# Designing a minibinder for a Nocardia DUF4351 protein

The binder covers a mostly helical surface on a DUF4351 domain-containing protein from Nocardia. Small and hydrophobic residues lie there among arginines, a lysine and several acidic side chains.

The target sequence, which may be one domain of the protein: MTGADRLRAEGRVEGRVEGRAEGRVEGEAKVLIRQITRKFGIPSAQVADTVRSAGTAQLELWADRILTATTLDEIFAP

The starting binder, 68 residues with two helices at the interface: SDDEVDRRYQRQLDRLHAQFDEILRADRRARARGDAAARAELVRQYRAALRQFRRLLERHDQWRAARQ

Predicted starting complex, target first:
């Protein structure tokens, strides 16, 4: 498990972790990691964890910054 | 078929990934030569590609949900 909410939902998702809501969020996180990697190099585990833990609004904000950012810190700034 | 929908989705994702890569490369060149007009256009192209990407994810998510 355990995305804990999967158990609470009594979901049809037995054995499948494709996660319907997470499908979109996961896709956005993967693209963000891919673009960071291509522009700045392979991110640290901490950066990858930050990205994978974020919600859609945050991911979209960070993605909008990639082209103009000159450092990773500029992407993740408040 | 379901397989055809997934293959079309994957092709569209691949196209968007290539588009993102081209824009990043072009921006690196525009930065190096100080071309502000090119960079402004690349920001517009990048935002458009991000909007297409988000719509693609949403539609595919909706398609998966409808099959449940």
């Amino acid at each position: 498990m355990t995305g804990a909410d999967r158990l609470r939902a009594e979901g049809r998702v037995e054995g499948r972790v494709e996660g319907r809501a997470e499908g979109r969020v996961e896709g956005e996180a993967k693209v963000l990691i891919r673009q960071i990697t291509r522009k700045f190099g392979i991110p640290s585990a901490q950066v990858a964890d930050t990205v994978r833990s974020a919600g859609t609004a945050q991911l979209e904000l960070w993605a909008d910054r990639i082209l103009t950012a000159t450092t990773l810190d500029e992407i993740f700034a408040p | 078929s379901d397989d055809e929908v997934d293959r079309r989705y994957q092709r569209q994702l691949d196209r968007l990934h290539a588009q993102f890569d081209e824009i990043l490369r072009a921006d690196r060149r525009a930065r190096a030569r100080g071309d502000a007009a090119a960079r402004a256009e690349l920001v517009r192209q990048y935002r458009a590609a991000l909007r297409q990407f988000r719509r693609l994810l949403e539609r595919h998510d909706q398609w998966r949900a409808a099959r449940q």

Every structure and binding outcome described here is a computed prediction, not a measurement. Each design carries mutations to its parent, the best binder so far, and is compared with that parent.

## The central patch and its charged borders

Binder Phe20 rests against target Gln35, and binder Leu50 against target Ala63 and Asp64. What consequence do Phe20→Ile and Leu50→Arg have for binding?

Predicted binding becomes much weaker, and the parent stays. The design cannot be placed reliably on the target, so its contacts are unknown. Losing an aromatic ring or forcing a long, charged side chain into a snug site could each be responsible.

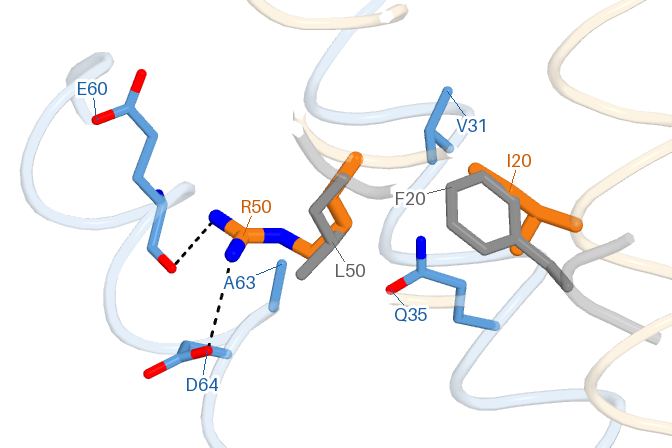
Leu50→Arg and Phe20→Ile near target Val31, Gln35, Ala63 and Asp64, with old side chains gray, new ones orange and target residues blue. Throughout, dashed lines are the polar contacts of just the one model drawn; the discussion ignores those that don't recur across predictions.

Binder Asp27 touches target Leu67. Binder Arg54 forms salt bridges with target Glu60 and Asp64 and a hydrogen bond to the Glu60 backbone. Is binding better after Asp27→Glu and Arg54→Leu, or not?

It is predicted to be far worse, and neither mutation is kept. Binder Glu27 still meets target Leu67, but binder Leu54 only lies against target Glu28. Leucine cannot replace arginine's bonds to the acidic patch, a likely cost, though the two mutations are not separated.

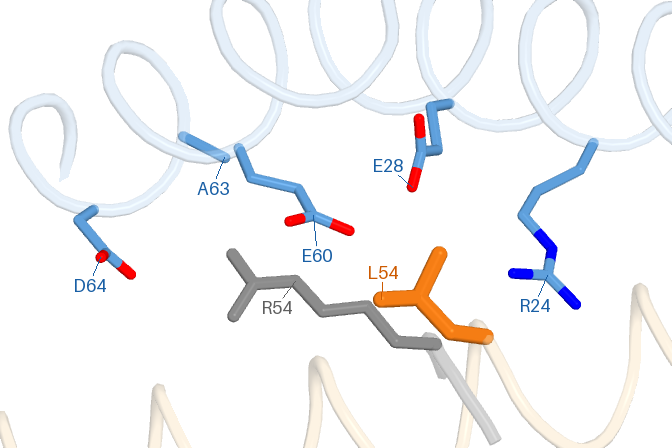
Arg54→Leu with target Glu28, Glu60 and Asp64.

Binder Asp21 forms salt bridges with target Arg34 and Arg38. Binder Arg31 hydrogen-bonds to the backbone of target Leu67, close to the positive charge of target Lys39. Would you keep a design with Asp21→Lys and Arg31→Val, or drop it?

Drop it; modelled binding suffers badly. Binder Lys21 puts a positive charge beside target Arg38, and binder Val31 has no lasting contact. Turning attraction into repulsion probably hurts, and the lost hydrogen bond may contribute.

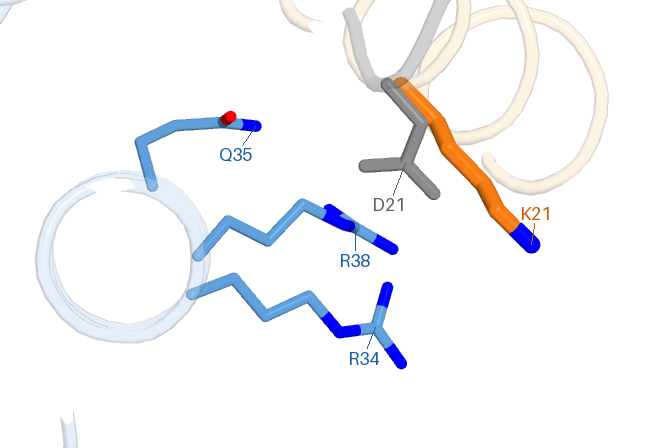
Asp21→Lys with target Arg34, Gln35 and Arg38.

Binder Leu57 lies against target Arg24 and Gly27. What does Leu57→Met do to binding?

Very little; predicted binding is about the same, and the parent stays. Methionine keeps the contact with target Gly27 but loses the one with Arg24. This spot seems to accept either hydrophobic side chain.

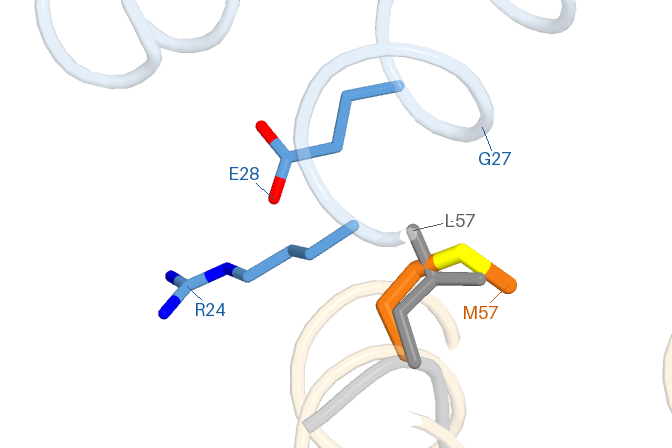
Leu57→Met with target Arg24, Gly27 and Glu28.

Binder Asp27 meets target Leu67, while binder Leu50 covers target Ala63 and Asp64. Is binding better after Asp27→Met and Leu50→Val?

No, it is computed to be far worse, and the design is set aside. Binder Met27 still touches target Leu67, but binder Val50 loses steady contact, and binder Arg54 loses its hydrogen bond to the backbone of target Glu60. Valine may be too short for the site, although the methionine could share the blame.

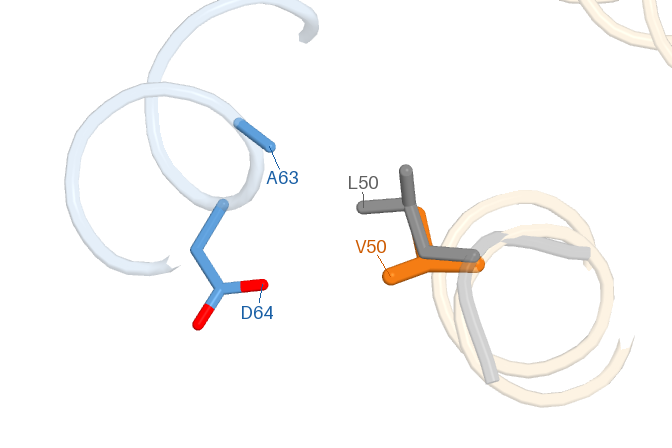
Leu50→Val with target Ala63 and Asp64.

## From target Gly23 across to Leu67

Binder Asp61 only grazes target Arg20, Ala21, Gly23 and Arg24. Would you keep the Asp61→Gln design or drop it?

Keep it; predicted binding improves, and this design becomes the parent. Binder Gln61 settles against target Gly23, and binder Arg64 gains contact with target Arg20. Glycine leaves the target's backbone exposed, and aspartate, being both short and charged, may be a poor cover for it.

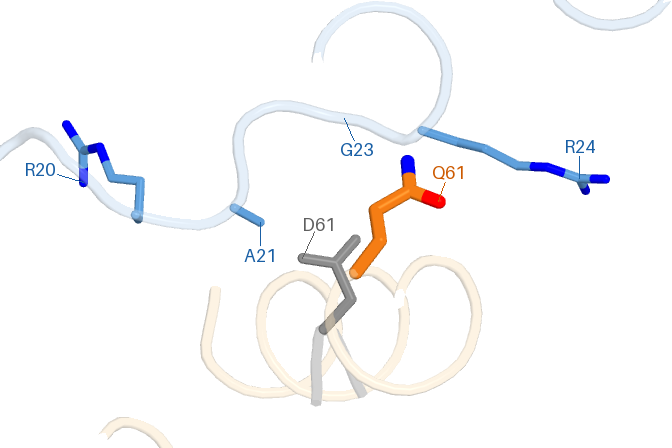
Asp61→Gln with target Arg20, Ala21, Gly23 and Arg24.

Binder His17 touches target Arg34, and binder Tyr46 leans on target Ile66 and Leu67. What consequence do His17→Leu and Tyr46→His have?

Modelled binding becomes stronger, and both mutations pass into the parent. Binder Leu17 reaches target Val31 as well as Arg34. Binder His46 gives up target Ile66, keeps Leu67 and gains a hydrogen bond to Gln35. A hydrophobic partner for the valine and a polar one for the glutamine could both help, but neither is tested alone.

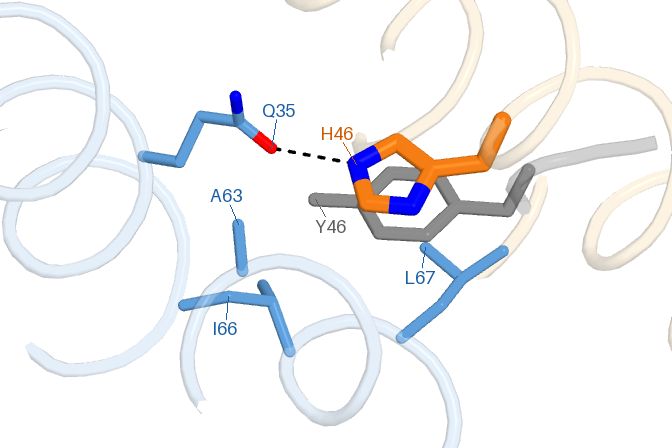
Tyr46→His with target Gln35, Ile66 and Leu67.

Binder Val43 contacts target Leu67, and binder Arg54 bridges target Glu60 and Asp64. Is binding better after Val43→His and Arg54→Phe, or not?

It is predicted to be worse, so the parent stands. Binder His43 meets target Thr68 instead, while binder Phe54 lies against target Glu28 and Glu60. An aromatic ring offers these acids no opposite charge, which again suggests that the arginine matters, though His43 may also cost something.

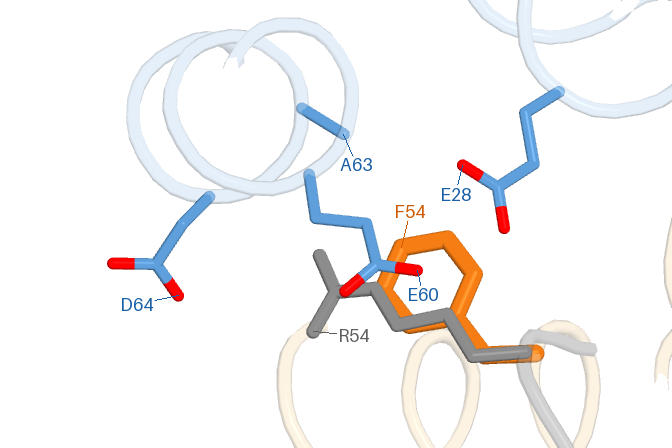
Arg54→Phe with target Glu28, Glu60 and Asp64.

## The margins and the surface around target Gln35

Binder Ala65, near the end of the second helix, has no stable contact with the target. Would you keep Ala65→Glu or drop it?

Either way; computed binding hardly shifts, and the parent is retained. The glutamate finds no partner either, which probably explains the indifference. Binder Arg47 gains a hydrogen bond to the backbone of target Asp64, without evident benefit.

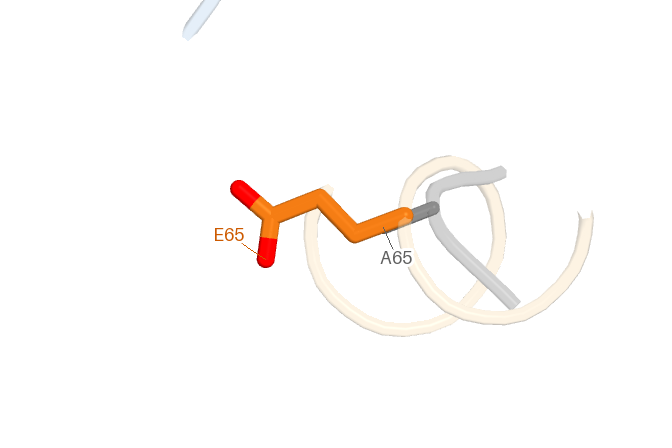
Ala65→Glu, with no target residue near enough to draw.

Binder Ala32, on the first helix, also lacks a regular partner on the target. What effect does Ala32→Gln have on binding?

None to speak of in the prediction, and alanine stays. Glutamine makes no lasting contact, so its extra length and polar tip presumably go unused.

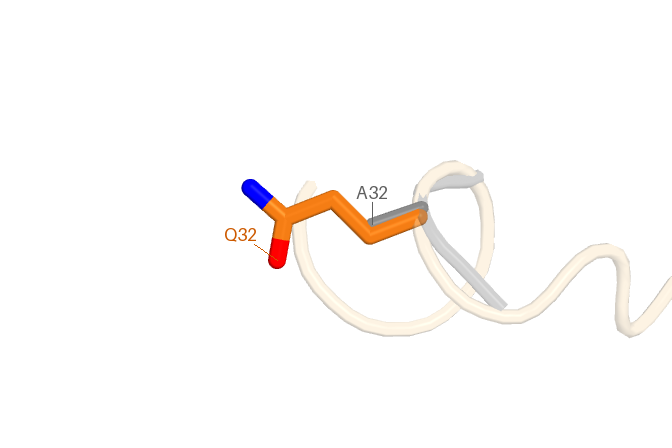
Ala32→Gln, with the old binder overlaid on the new pose and no target residue near enough to draw.

Binder Asp6 has no steady hold on the target, while binder Phe20 now covers target Val31 and Gln35. Is binding better after Asp6→Glu and Phe20→Met?

No, it is expected to be worse, and the parent stays. Binder Glu6 remains unengaged, and binder Met20 merely brushes the two residues the ring covered. The likelier cause is the exchange of a broad, rigid ring for a thin, flexible chain.

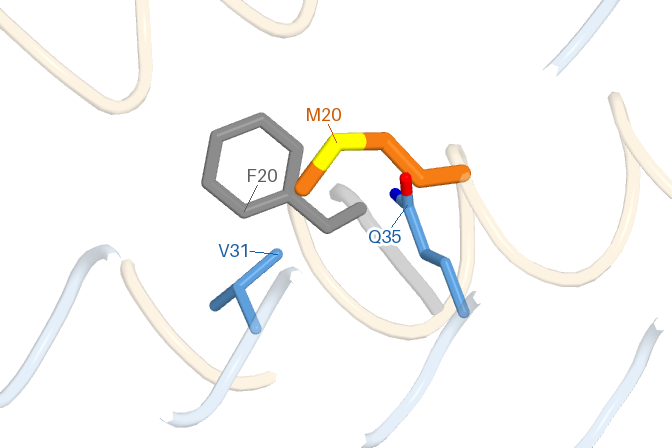
Phe20→Met with target Val31 and Gln35.

Binder Tyr9 makes no consistent contact, and binder Leu42 just skims target Leu67. Would you keep a design with Tyr9→Gln and Leu42→Tyr?

Drop it; predicted binding suffers. Neither new side chain engages the target more than the old one, so their own contacts do not explain the result. Binder Phe20 loses target Gln35 and binder Val43 loses target Leu67, which may reflect a shift in how the helices sit.

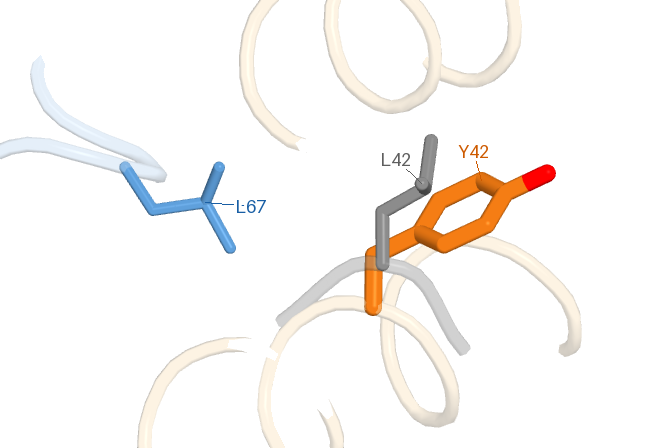
Leu42→Tyr with target Leu67.

## The basic patches

Binder Asp27 lies against target Leu67, and binder Arg28 has only glancing contact with target Arg38. What consequence do Asp27→Ser and Arg28→Glu have?

Computed binding becomes much weaker, and both are discarded. Binder Ser27 hydrogen-bonds to the backbone of target Leu67, but binder Glu28 scarcely reaches target Lys39. Meanwhile, binder Leu17 loses target Val31 and binder Phe20 loses target Gln35. The first helix may have shifted at the expense of its central packing.

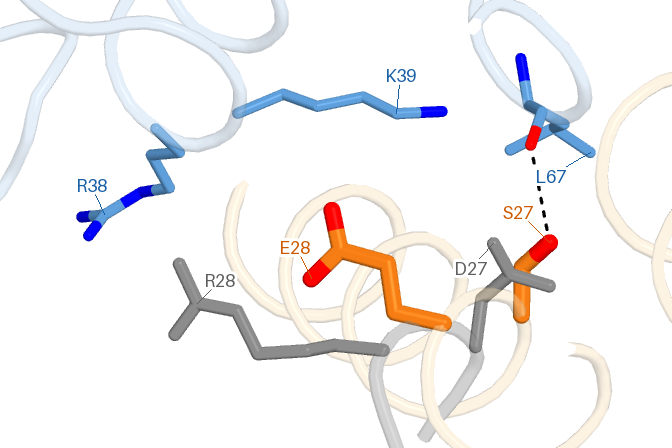
Asp27→Ser and Arg28→Glu with target Arg38, Lys39 and Leu67.

Binder Arg64 rests against target Arg20, bringing like charges together. Is binding better after Arg64→Gly, or not?

Not better; it is essentially unchanged in the model, and arginine stays. Glycine hardly touches target Arg20. Relief from repulsion may offset the lost packing, or this edge may simply matter little.

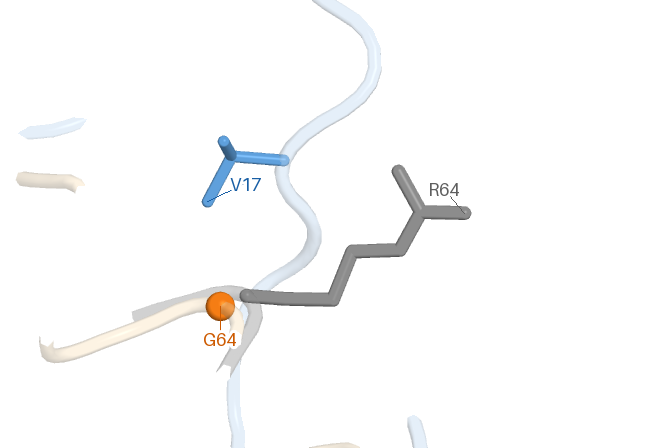
Arg64→Gly with target Val17, the old binder overlaid on the new pose.

Binder Asp6 has no regular partner, while binder Leu24 sits against target Gln35 and Arg38. Would you keep Asp6→Thr with Leu24→Ile, or drop the pair?

Keep it; predicted binding improves, giving a new parent. Binder Ile24 holds both contacts and adds target Lys39, while binder Thr6 stays unengaged. Isoleucine's shape may better fit the hydrocarbon stems of these long target side chains, though an indirect effect of threonine cannot be excluded.

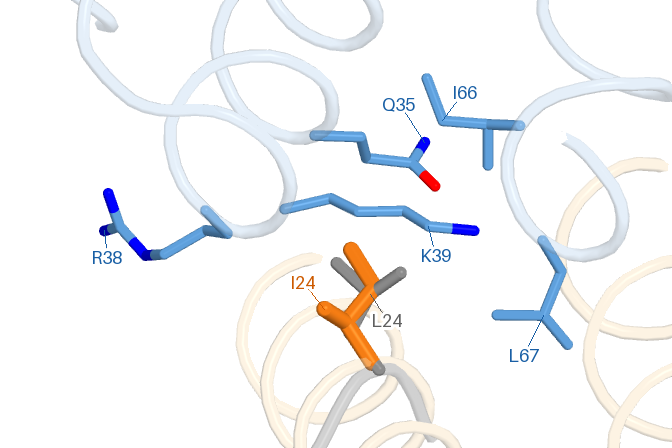
Leu24→Ile with target Gln35, Arg38 and Lys39.

In this parent, binder Arg28 hydrogen-bonds to the backbone of target Arg38, and binder Gln61 only brushes target Arg24. What do Arg28→Tyr and Gln61→Phe do to binding?

Modelled binding stays about level, and neither is carried forward. Binder Tyr28 has no lasting contact, whereas binder Phe61 covers target Gly23 and Arg24, and binder Ala65 meets target Arg20. A loss at one end may cancel a gain at the other.

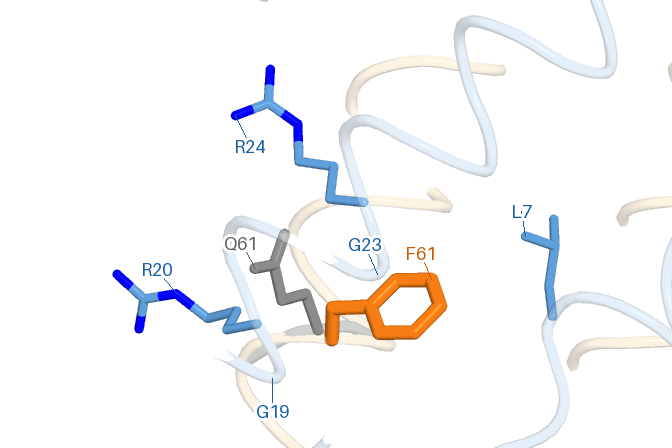
Gln61→Phe with target Arg20, Gly23 and Arg24, the old binder overlaid on the new pose.

With binder Gln61 lightly touching target Arg24, is binding better after Gln61→Glu?

Not better; the prediction is much the same, so glutamine stays. Glutamate lies against target Arg24 without forming a salt bridge. Since an acid is tolerated here, charge alone is unlikely to explain why glutamine outdoes the original aspartate.

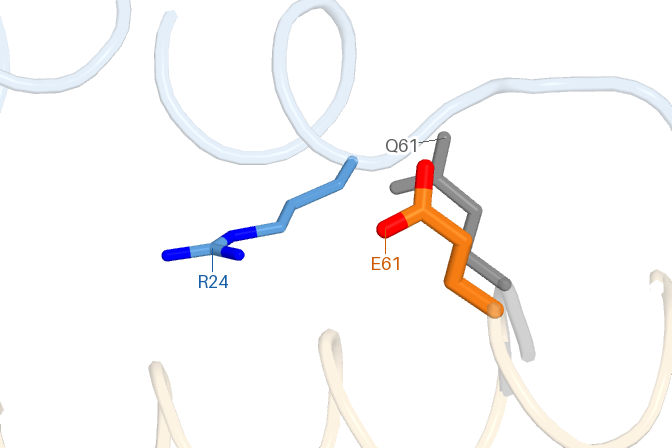
Gln61→Glu with target Arg24.

## Around target Ala63

Binder Leu50 sits on target Ala63, and binder Gln61 grazes target Arg24. Would you keep a design with Leu50→Ile and Gln61→Asn, or drop it?

Drop it; computed binding suffers. Binder Ile50 still touches target Ala63, and binder Asn61 meets target Gly23. However, binder Arg54 loses its salt bridge to target Asp64 and its hydrogen bond to the backbone of target Glu60, a plausible source of the decline.

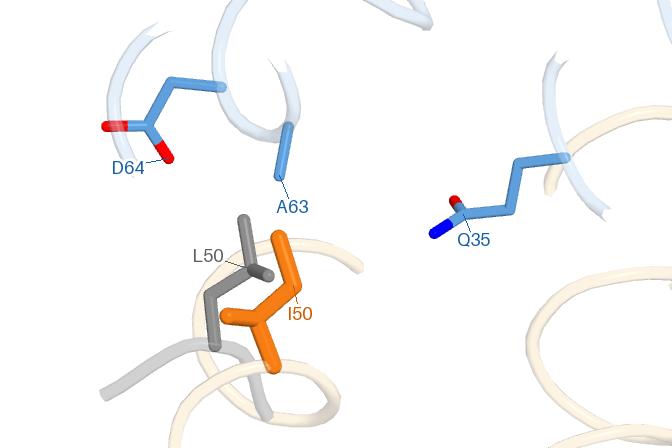
Leu50→Ile with target Gln35, Ala63 and Asp64.

The parent still has Leu50 against target Ala63. What consequence does Leu50→Ile have on its own?

Predicted binding becomes weaker, and leucine stays. Isoleucine keeps the contact with target Ala63, but binder Arg54 loses the same bonds as before, and binder Leu57 loses target Glu28. This mutation is thus enough to do harm without the asparagine. Isoleucine branches closer to the backbone than leucine, which may disturb the arginine one helical turn away.

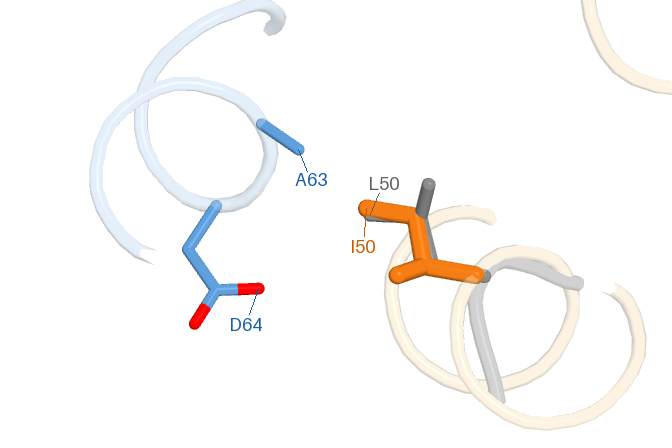
Leu50→Ile with target Ala63 and Asp64, the old binder overlaid on the new pose.

## The whole interface

The best design carries Asp6→Thr, His17→Leu, Leu24→Ile, Tyr46→His and Asp61→Gln. It is predicted to bind far better than the starting binder, and its interface is modelled with confidence.

Its sequence: SDDEVTRRYQRQLDRLLAQFDEIIRADRRARARGDAAARAELVRQHRAALRQFRRLLERHQQWRAARQ

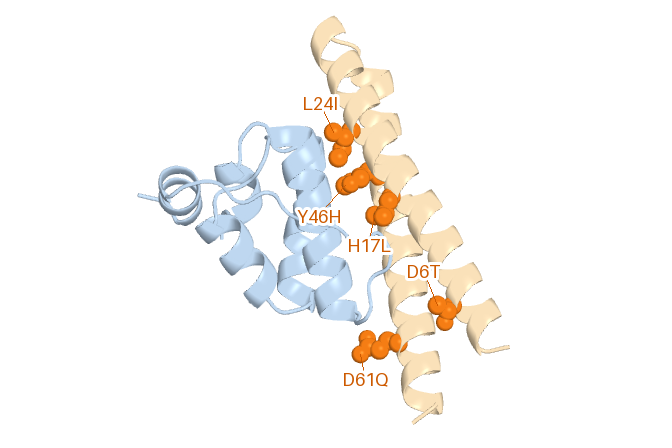
The final complex, with the target pale blue, the binder pale orange and side chains that differ from the start as orange spheres.

On the binder's first helix, the predictions favor a hydrophobic stripe: leucine at 17 against target Val31 and Arg34, phenylalanine at 20 over target Val31 and Gln35, and isoleucine at 24 along target Gln35, Arg38 and Lys39. Beside it, they favor aspartate at 21 to pair with target Arg34 and Arg38. Binder Asp27 also seems worth keeping, since every design that replaces it fares far worse, although its contacts do not show why. All of these preferences come from paired mutations.

On the second helix, the clearest preference is for leucine at 50 over target Ala63. Paired mutations also point to histidine at 46, which hydrogen-bonds to target Gln35 while touching Leu67, and to arginine at 54 for target Glu60 and Asp64. Binder position 57 accepts leucine or methionine, and 61 does better with glutamine or glutamate than with aspartate. The changes tried at binder positions 32, 64 and 65 make little difference.

The predictions argue against a positive charge at binder position 21, losing the ring at 20, a hydrophobic replacement at 54, and arginine or a β-branched side chain at 50, where even an isomer of leucine appears to unsettle the neighboring salt bridge.